An exposed β-strand poses an awkward chemical problem for a binder. Its backbone needs hydrogen-bond partners in the right geometry, while its side chains can mix charge with grease. The site on this HMA domain-containing protein from Methanosarcinales offered such a strand, rich in lysine and arginine, beside a hydrophobic stretch of helix. The binder was a nanobody. The structures and changes in binding described here were all predicted, and none was measured.

Target sequence: MVMRTLEIRKIRFLIPHDRIDDVVSRIKEINKALEITVKGDEVQVAGDLRNAKMRKSILKLLWGESYG

Starting nanobody: QVQLVESGGGLVQPGGSLRLSCAASGSNFSINGMGWYRQAPGKQRELVAHIYSSGRTTYADSVKGRFTISRDNAKNTVYLQMNSLKPEDTAVYYCNEELEFSRGGVTVAFKNDNSWGQGTQVTVSS

Co-folded model of the target and the binder:
């Protein structure tokens, strides 16, 4: 991939434990091709994360509509 | 531009210890996360340990209990203490910075470029 100097292939989230299952399910609904790994309260999301609309949707899930 | 210089690698016998250092310049070191990565011949680079700006650490399963990541913000330096080394730990080790954004009890971290330093070679061999 050669369009930009920045490639985003993995994002890590530290999330309150009681939100993890909901966040994982919601990320899968946004893009089911992403690989999700949970290690305690760290959620790792890997795959093709270059789509800005998709990243914005994930961040809205975490922080609400005003992020973006 | 962040510039990273790794050091402290070497040849060590199984069961031995090494302490790696990473000096960072040109970064907002105290507000960003730092990670150690490694790459063995023929394999993809993998994250070994990460330390968030808060001091929270995470580790790859293969190194848990043996490796400890730490940081000294006054020196813009991150360390990796490696104990009980095994032949499968043989690799070139790299450090790198991850941007952090925290809000409402959630922290998001990601690497925002593909630039890497030269790394430091660790060889574990009898």
């Amino acid at each position: 991939m050669v369009m930009r100097t920045l490639e985003i292939r993995k994002i890590r989230f530290l999330i309150p434990h009681d939100r993890i299952d909901d966040v994982v399910s919601r990320i899968k609904e946004i893009n089911k091709a992403l690989e999700i790994t949970v290690k305690g309260d760290e959620v790792q999301v890997a795959g093709d994360l270059r789509n800005a609309k998709m990243r914005k949707s994930i961040l809205k899930l975490l922080w609400g509509e005003s992020y973006g | 531009q962040v510039q990273l210089v790794e050091s402290g690698g070497g040849l060590v016998q199984p069961g031995g210890s090494l302490r790696l250092s990473c000096a960072a310049s040109g970064s907002n070191f105290s507000i960003n996360g730092m990670g150690w990565y490694r790459q063995a011949p023929g394999k993809q680079r993998e994250l070994v340990a990460h330390i968030y700006s808060s001091g929270r650490t995470t580790y790859a399963d293969s190194v848990k209990g043996r490796f400890t990541i730490s940081r000294d913000n006054a020196k813009n330096t991150v360390y990796l203490q490696m104990n009980s080394l095994k032949p499968e730990d043989t690799a070139v080790y790299y450090c790198n910075e991850e941007l952090e954004f925290s809000r409402g009890g959630v922290t998001v971290a990601f690497k925002n470029d593909n630039s890497w330093g030269q790394g430091t070679q660790v060889t574990v061999s009898s």

Residues are numbered sequentially along each chain, without an antibody numbering scheme. At the start, the nanobody's CDR3 loop paired with the target backbone at Arg12 and Leu14 and reached the helix at Trp63. Its CDR2 loop met target Leu14, Asp41 and Glu42. Every mutation below was made in the nanobody.

## Variant 1: along the CDR3 strand

Serine in place of Thr107, threonine in place of Ala109, glutamate in place of Lys111 and threonine in place of Asn112 were together predicted to strengthen binding. This became the running best.

Lys111 had found no steady partner, whereas Glu111 paired with the backbone of target Arg9 and Lys10 and formed a salt bridge with Arg12. Thr109 added a hydrogen bond to target Arg12, Thr112 reached target Leu6, and the nanobody's Asp113 gained backbone pairing with target Glu7. Ser107 gave up its nonpolar contact with target Leu14 but kept the backbone bond. Longer pairing and a better charge match probably outweighed the losses.

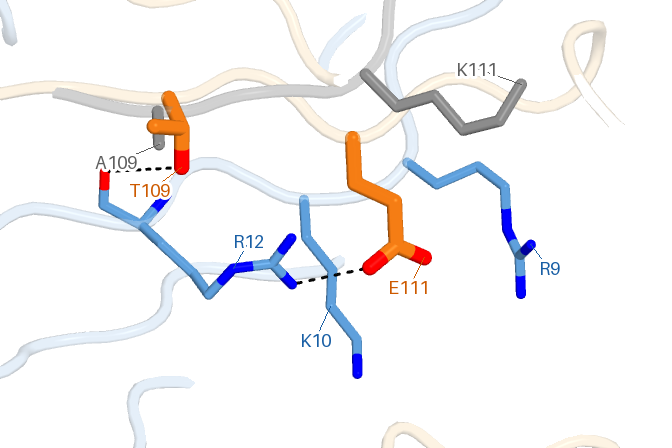
Glutamate in place of Lys111 and threonine in place of Ala109 near target Arg9, Lys10 and Arg12, with old side chains gray, new ones orange and target residues blue. These views use one predicted model apiece and draw its polar contacts as dashes; the discussion ignores those that don't recur across predictions.

## Variant 2: positions 103, 108, 110 and 111

With phenylalanine in place of Arg103, leucine in place of both Val108 and Phe110, and tyrosine in place of Glu111, predicted affinity decreased sharply.

No reliable binding arrangement emerged. Val108 had nestled against target Phe13, Leu59 and Trp63, where leucine's different branching may have fitted poorly. Tyrosine also lacked the charge for Glu111's salt bridge.

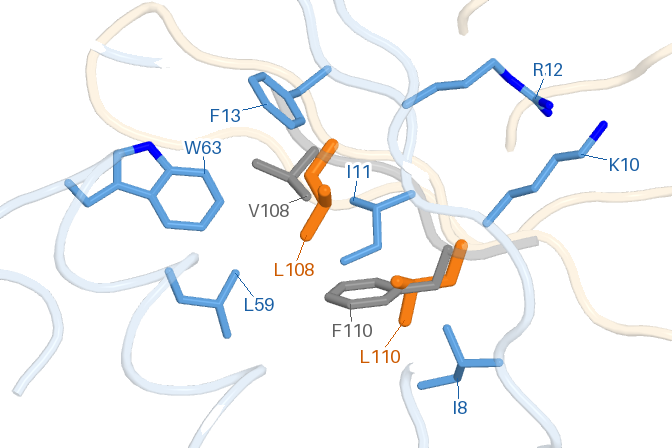
Leucine in place of Val108 and Phe110, with target Ile8, Ile11, Phe13, Leu59 and Trp63.

## Variant 3: positions 106, 110 and 112

Isoleucine in place of Val106, histidine in place of Phe110 and serine in place of Thr112 were expected to reduce affinity greatly.

Ile106 reached target Leu62 but lost a backbone hydrogen bond to Trp63. The more polar His110 kept target Ile11 while losing Ile8 and Leu59, and Ser112 let go of target Leu6. The nanobody's Glu111 also lost its salt bridge, suggesting that the strand pairing had loosened.

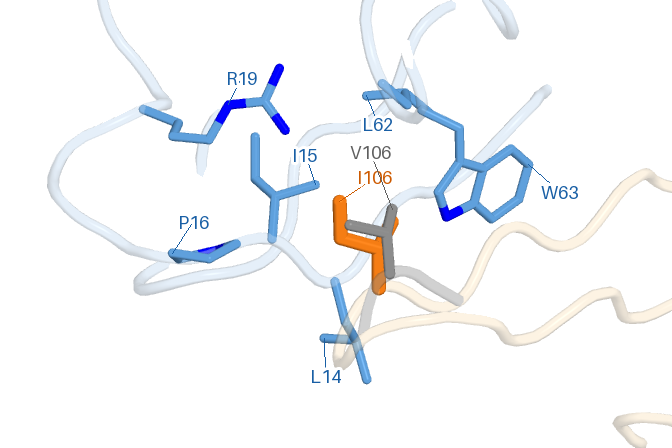
Isoleucine in place of Val106 among target Ile15, Leu62 and Trp63.

## Variant 4: CDR2 and the base of CDR3

A variant with lysine in place of Arg56, aspartate in place of Glu98 and proline in place of Leu99 was predicted to bind better, and became the running best.

Lys56 still lay against target Leu14 but lost the salt bridge to Asp41. Asp98 retained the bridge to target Arg12, and position 99 had no steady contact before or after. These contacts do not explain the gain, though proline may have stiffened the loop.

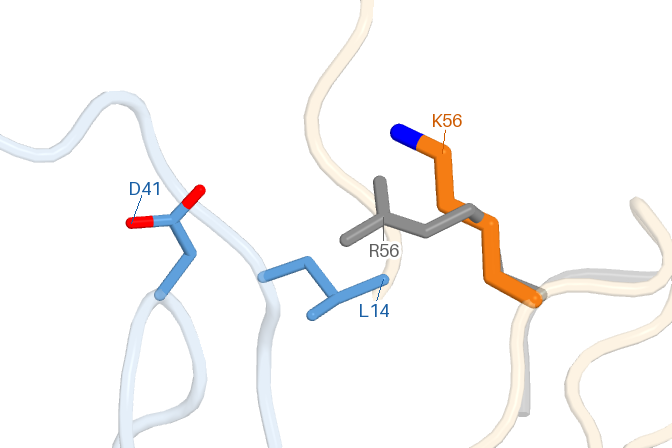
Lysine in place of Arg56 beside target Leu14 and Asp41.

## Variant 5: around target Leu14

Aspartate in place of Tyr52, valine in place of Lys56 and phenylalanine in place of Ser107 were predicted to be very harmful together.

The complex could not be modelled with confidence. All three original residues had met target Leu14, and Tyr52 had also hydrogen-bonded to target Glu42. Aspartate would remove that ring and could put one negative charge beside another.

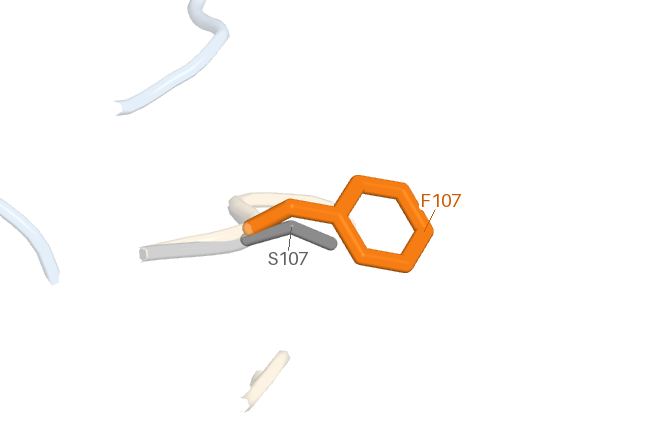
Phenylalanine in place of Ser107, with no target residue close enough to be drawn.

## Variant 6: positions 52, 59 and 106

Arginine in place of Tyr52, histidine in place of Tyr59 and leucine in place of Val106 were predicted to weaken binding substantially.

Arg52 formed a salt bridge with target Glu42, and Leu106 added contact with target Leu62. However, His59 lost the backbone hydrogen bond to target Lys39, and the nanobody's Ser107 came unpaired from target Leu14. The new contacts apparently did not repay those losses.

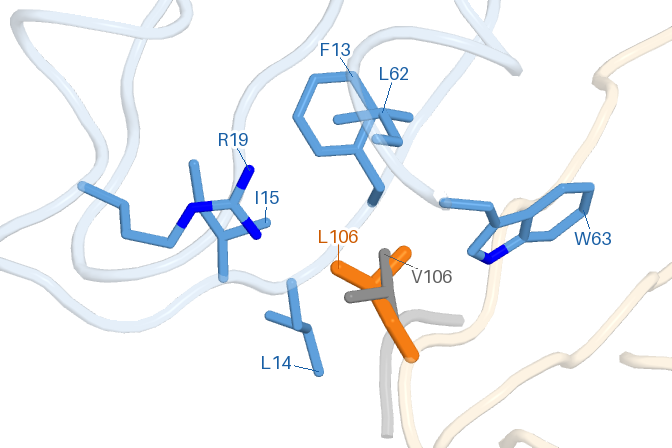
Leucine in place of Val106 near target Ile15, Leu62 and Trp63.

## Variant 7: positions 102, 110 and 112

Predicted affinity decreased with threonine in place of Ser102, leucine in place of Phe110 and serine in place of Thr112.

Position 102 only grazed target Trp63 in either form. Leu110 held target Ile8 and Ile11 but fell short of Leu59, while Ser112 traded target Leu6 for Ile8. Thinner hydrophobic coverage is a possible cause, though no single mutation can be blamed.

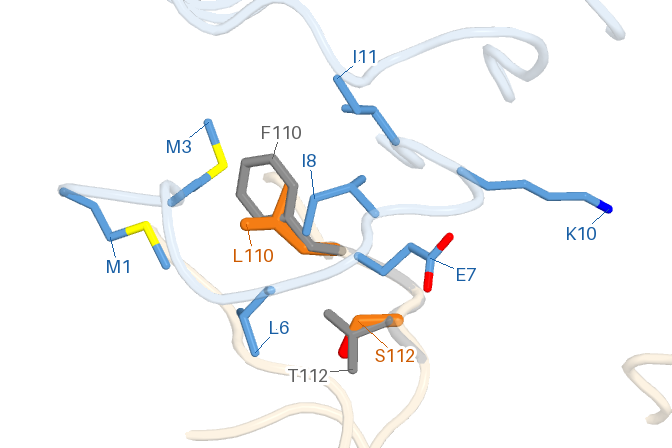
Leucine in place of Phe110 and serine in place of Thr112, with target Leu6, Ile8 and Ile11.

## Variant 8: polar contacts in two loops

This variant had isoleucine in place of Tyr52, glutamine in place of Thr58, serine in place of Thr109 and aspartate in place of Glu111. It was predicted to bind far worse.

Its placement on the target was uncertain. Tyr52 and Thr58 had both hydrogen-bonded to target Glu42, which isoleucine's side chain cannot do. Aspartate kept the charge of Glu111 but may have been too short to reach target Arg12.

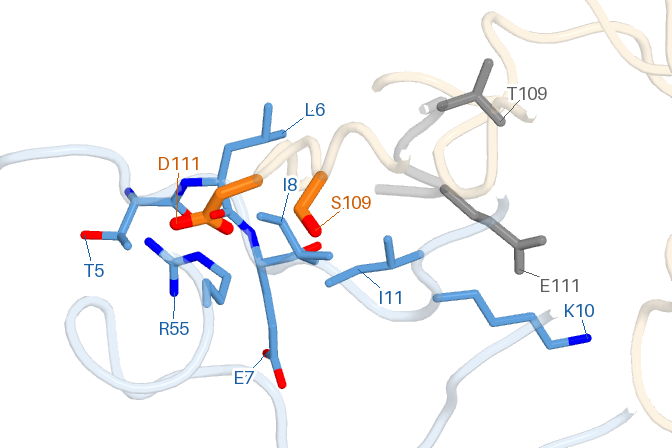
Aspartate in place of Glu111 and serine in place of Thr109, laid onto the earlier design's pose near target Ile8, Lys10 and Ile11.

## Variant 9: positions 101, 108 and 112

Tryptophan in place of Phe101, aspartate in place of Val108 and phenylalanine in place of Thr112 were expected to reduce affinity severely.

No dependable complex was found. Aspartate is a likely culprit, since burying a charge among target Phe13, Leu59 and Trp63 would be costly. The larger rings at 101 and 112 might also have crowded target Trp63 and Leu6.

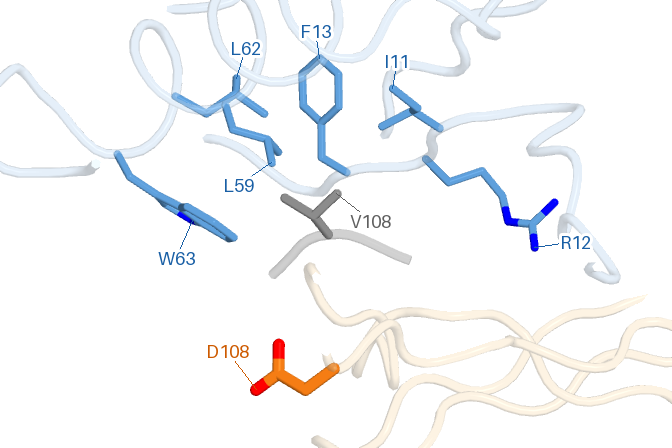
Aspartate in place of Val108, laid onto the earlier design's pose among target Phe13, Leu59 and Trp63.

## Variant 10: positions 52, 102 and 107

Combining asparagine in place of Tyr52, histidine in place of Ser102 and isoleucine in place of Ser107 was predicted to weaken binding greatly.

Asn52 lost the tyrosine's hold on target Leu14 and Glu42, and His102 had no steady partner. Ile107 merely brushed the target strand, without serine's backbone bond to Leu14. Both loops thus seemed to loosen around the same target leucine.

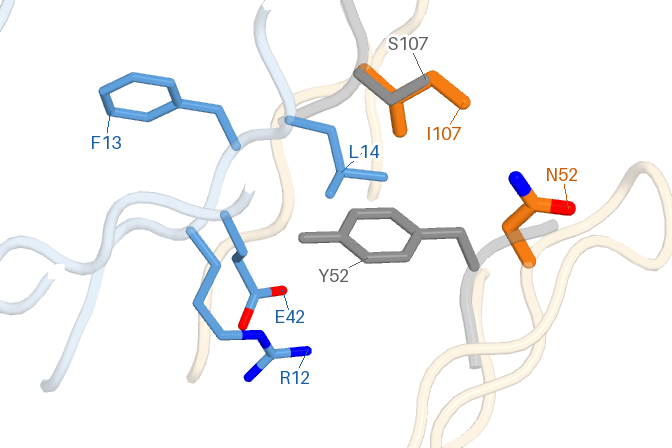
Asparagine in place of Tyr52 and isoleucine in place of Ser107, with target Arg12, Phe13, Leu14 and Glu42.

## Variant 11: positions 52, 98, 105 and 115

Arginine in place of Tyr52, valine in place of Asp98, serine in place of Gly105 and asparagine in place of Ser115 brought a large decrease in predicted affinity.

The modelled docking was unreliable. Valine removed the charge that had paired with target Arg12, and arginine could have brought a positive charge near it. Gly105 and Ser115 had made little or no contact, although replacing glycine can strain a loop.

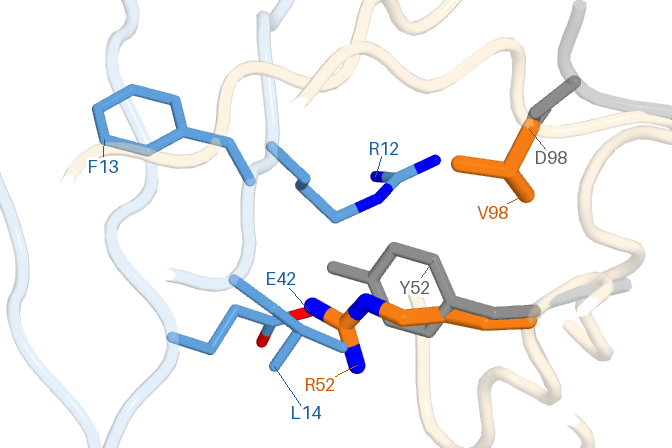
Arginine in place of Tyr52 and valine in place of Asp98, laid onto the earlier design's pose near target Arg12, Leu14 and Glu42.

## Variant 12: positions 52, 101, 109 and 113

With tryptophan in place of Tyr52, leucine in place of both Phe101 and Asp113, and alanine in place of Thr109, the nanobody was predicted to bind worse.

Trp52 kept the hydrogen bond to target Glu42 and spread onto Arg12 and Phe13. Leu101 still touched target Trp63, and Leu113 removed a like-charge encounter with target Glu7. Against that, Ala109 lost threonine's extra hydrogen bond to target Arg12. The contacts do not clearly explain the net decline.

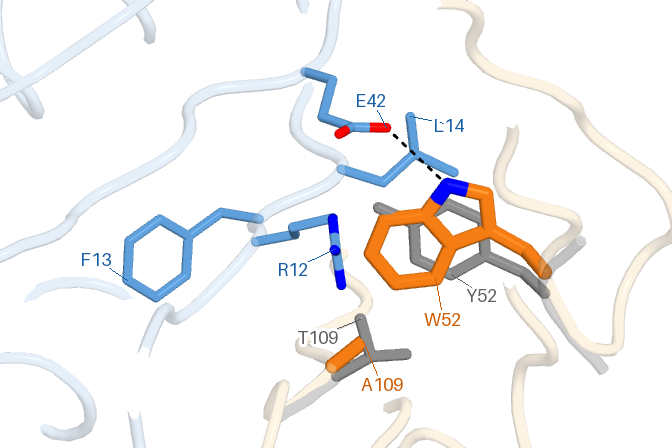
Tryptophan in place of Tyr52 and alanine in place of Thr109, with target Arg12, Phe13, Leu14 and Glu42.

## Variant 13: the middle of CDR3

Isoleucine in place of both Val106 and Phe110, tryptophan in place of Ser107 and serine in place of Val108 were predicted to be highly harmful as a set.

No convincing bound structure resulted. Serine would leave target Phe13, Leu59 and Trp63 poorly covered, while bulky tryptophan might disturb the backbone pairing with target Leu14.

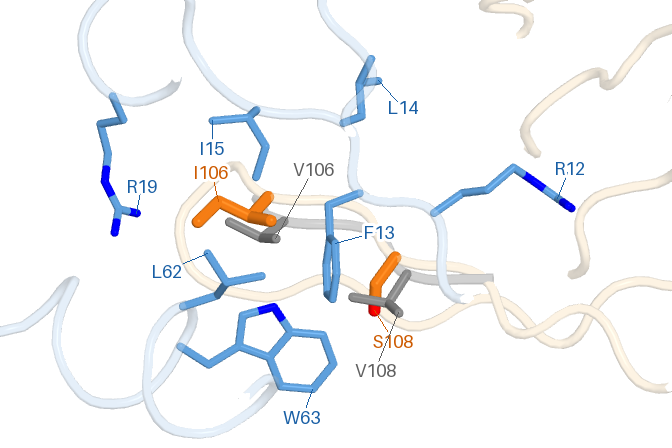
Isoleucine in place of Val106 and serine in place of Val108, near target Phe13, Ile15, Leu62 and Trp63.

## Variant 14: CDR1 and CDR3

With alanine in place of Gly33, serine in place of Glu100, tyrosine in place of Phe101 and leucine in place of Phe110, predicted affinity increased. This became the running best.

Positions 33 and 100 made no steady contact before or after, and Tyr101 stayed against target Trp63. Leu110 lost target Leu59, as in variant 7, so that contact was evidently dispensable here. The nanobody's Asp98 also lost its salt bridge. Meanwhile, its Tyr52 gained target Arg12 and Phe13, and its Thr58 gained target Leu14, so closer seating of CDR2 may explain the improvement.

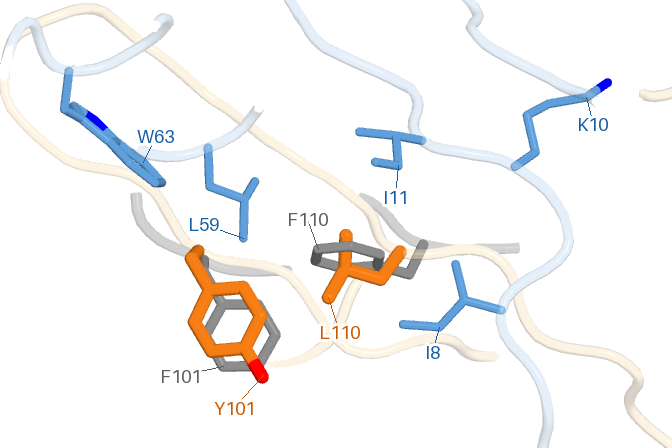
Leucine in place of Phe110 and tyrosine in place of Phe101, with target Ile8, Ile11, Leu59 and Trp63.

## Variant 15: hydroxyls and charges

Phenylalanine in place of Tyr52, methionine in place of Tyr59, glycine in place of Arg103 and arginine in place of Glu111 were predicted to weaken binding drastically.

The binding mode was unresolved. Arg111 would face likely repulsion from target Lys10 and Arg12. Phe52 lacked the hydroxyl to bond with target Glu42, and Gly103 could not keep arginine's salt bridge to target Glu65.

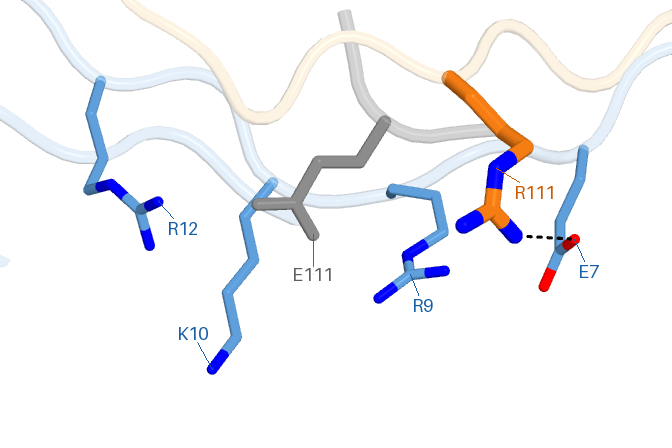
Arginine in place of Glu111 beside target Glu7, Arg9, Lys10 and Arg12.

## Variant 16: positions 106, 109 and 110

A variant carrying isoleucine in place of Val106, serine in place of Thr109 and phenylalanine in place of Leu110 was predicted to bind much worse.

Ile106 added target Leu62, Phe110 regained target Leu59, and Ser109 stayed paired with target Arg12. The nanobody's Tyr52 lost target Phe13, but the contacts hardly account for so large a drop. Every variant that enlarged Val106 fared much worse, which hints at limited room, although that mutation never came alone.

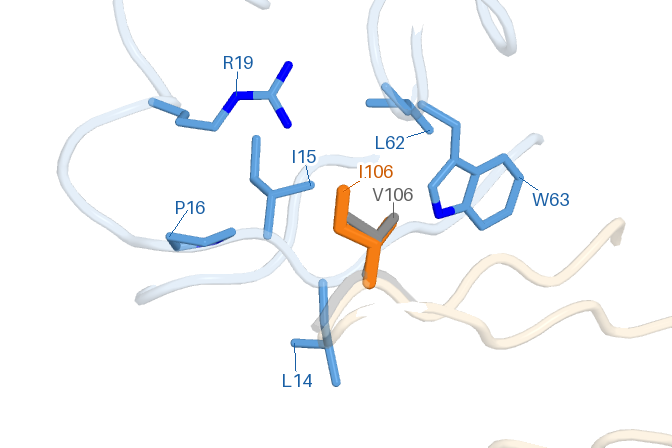
Isoleucine in place of Val106, with target Ile15, Pro16, Leu62 and Trp63.

## What this target wants

The best design overall was variant 14, which also carried the mutations of variants 1 and 4. It was predicted to bind far better than the starting nanobody, with a confidently modelled interface.

Final nanobody: QVQLVESGGGLVQPGGSLRLSCAASGSNFSINAMGWYRQAPGKQRELVAHIYSSGKTTYADSVKGRFTISRDNAKNTVYLQMNSLKPEDTAVYYCNEDPSYSRGGVSVTLETDNSWGQGTQVTVSS

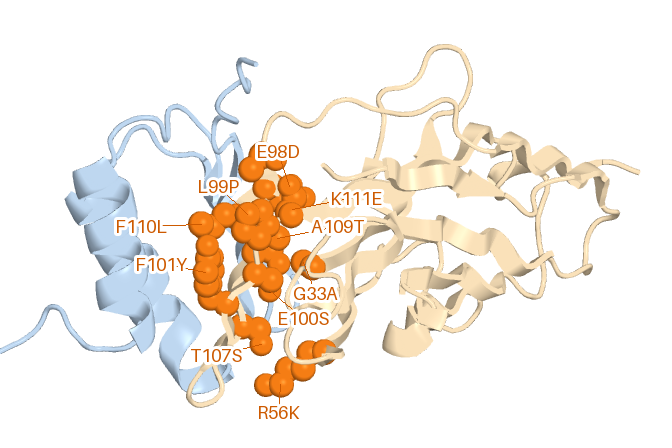
The final complex, with the target pale blue, the nanobody pale orange and side chains that differ from the start as orange spheres.

Because mutations always came in groups, preferences at single positions remain inferences. The predictions favored a CDR3 that paired with the target backbone from Glu7 to Leu14, through nanobody positions 107, 109, 111 and 113. They favored small serine at 107, threonine at 109, and glutamate at 111 facing target Lys10 and Arg12.

Between these, the predictions favored compact hydrophobic side chains: valines at 106 and 108 against target Ile15, Phe13 and Trp63, and leucine or phenylalanine at 110 against target Ile8 and Ile11. An aromatic ring at 101 and arginine at 103 completed the cover of target Trp63. In CDR2, tyrosine at 52 offered both a ring for target Leu14 and a hydrogen bond for Glu42, supported by the nanobody's Thr58.

The predictions argued against replacing the nanobody's Tyr52 or Glu111, adding bulk at 106 or 107, and putting polar groups at 108 or 110. Extra contacts alone were a poor guide to predicted affinity.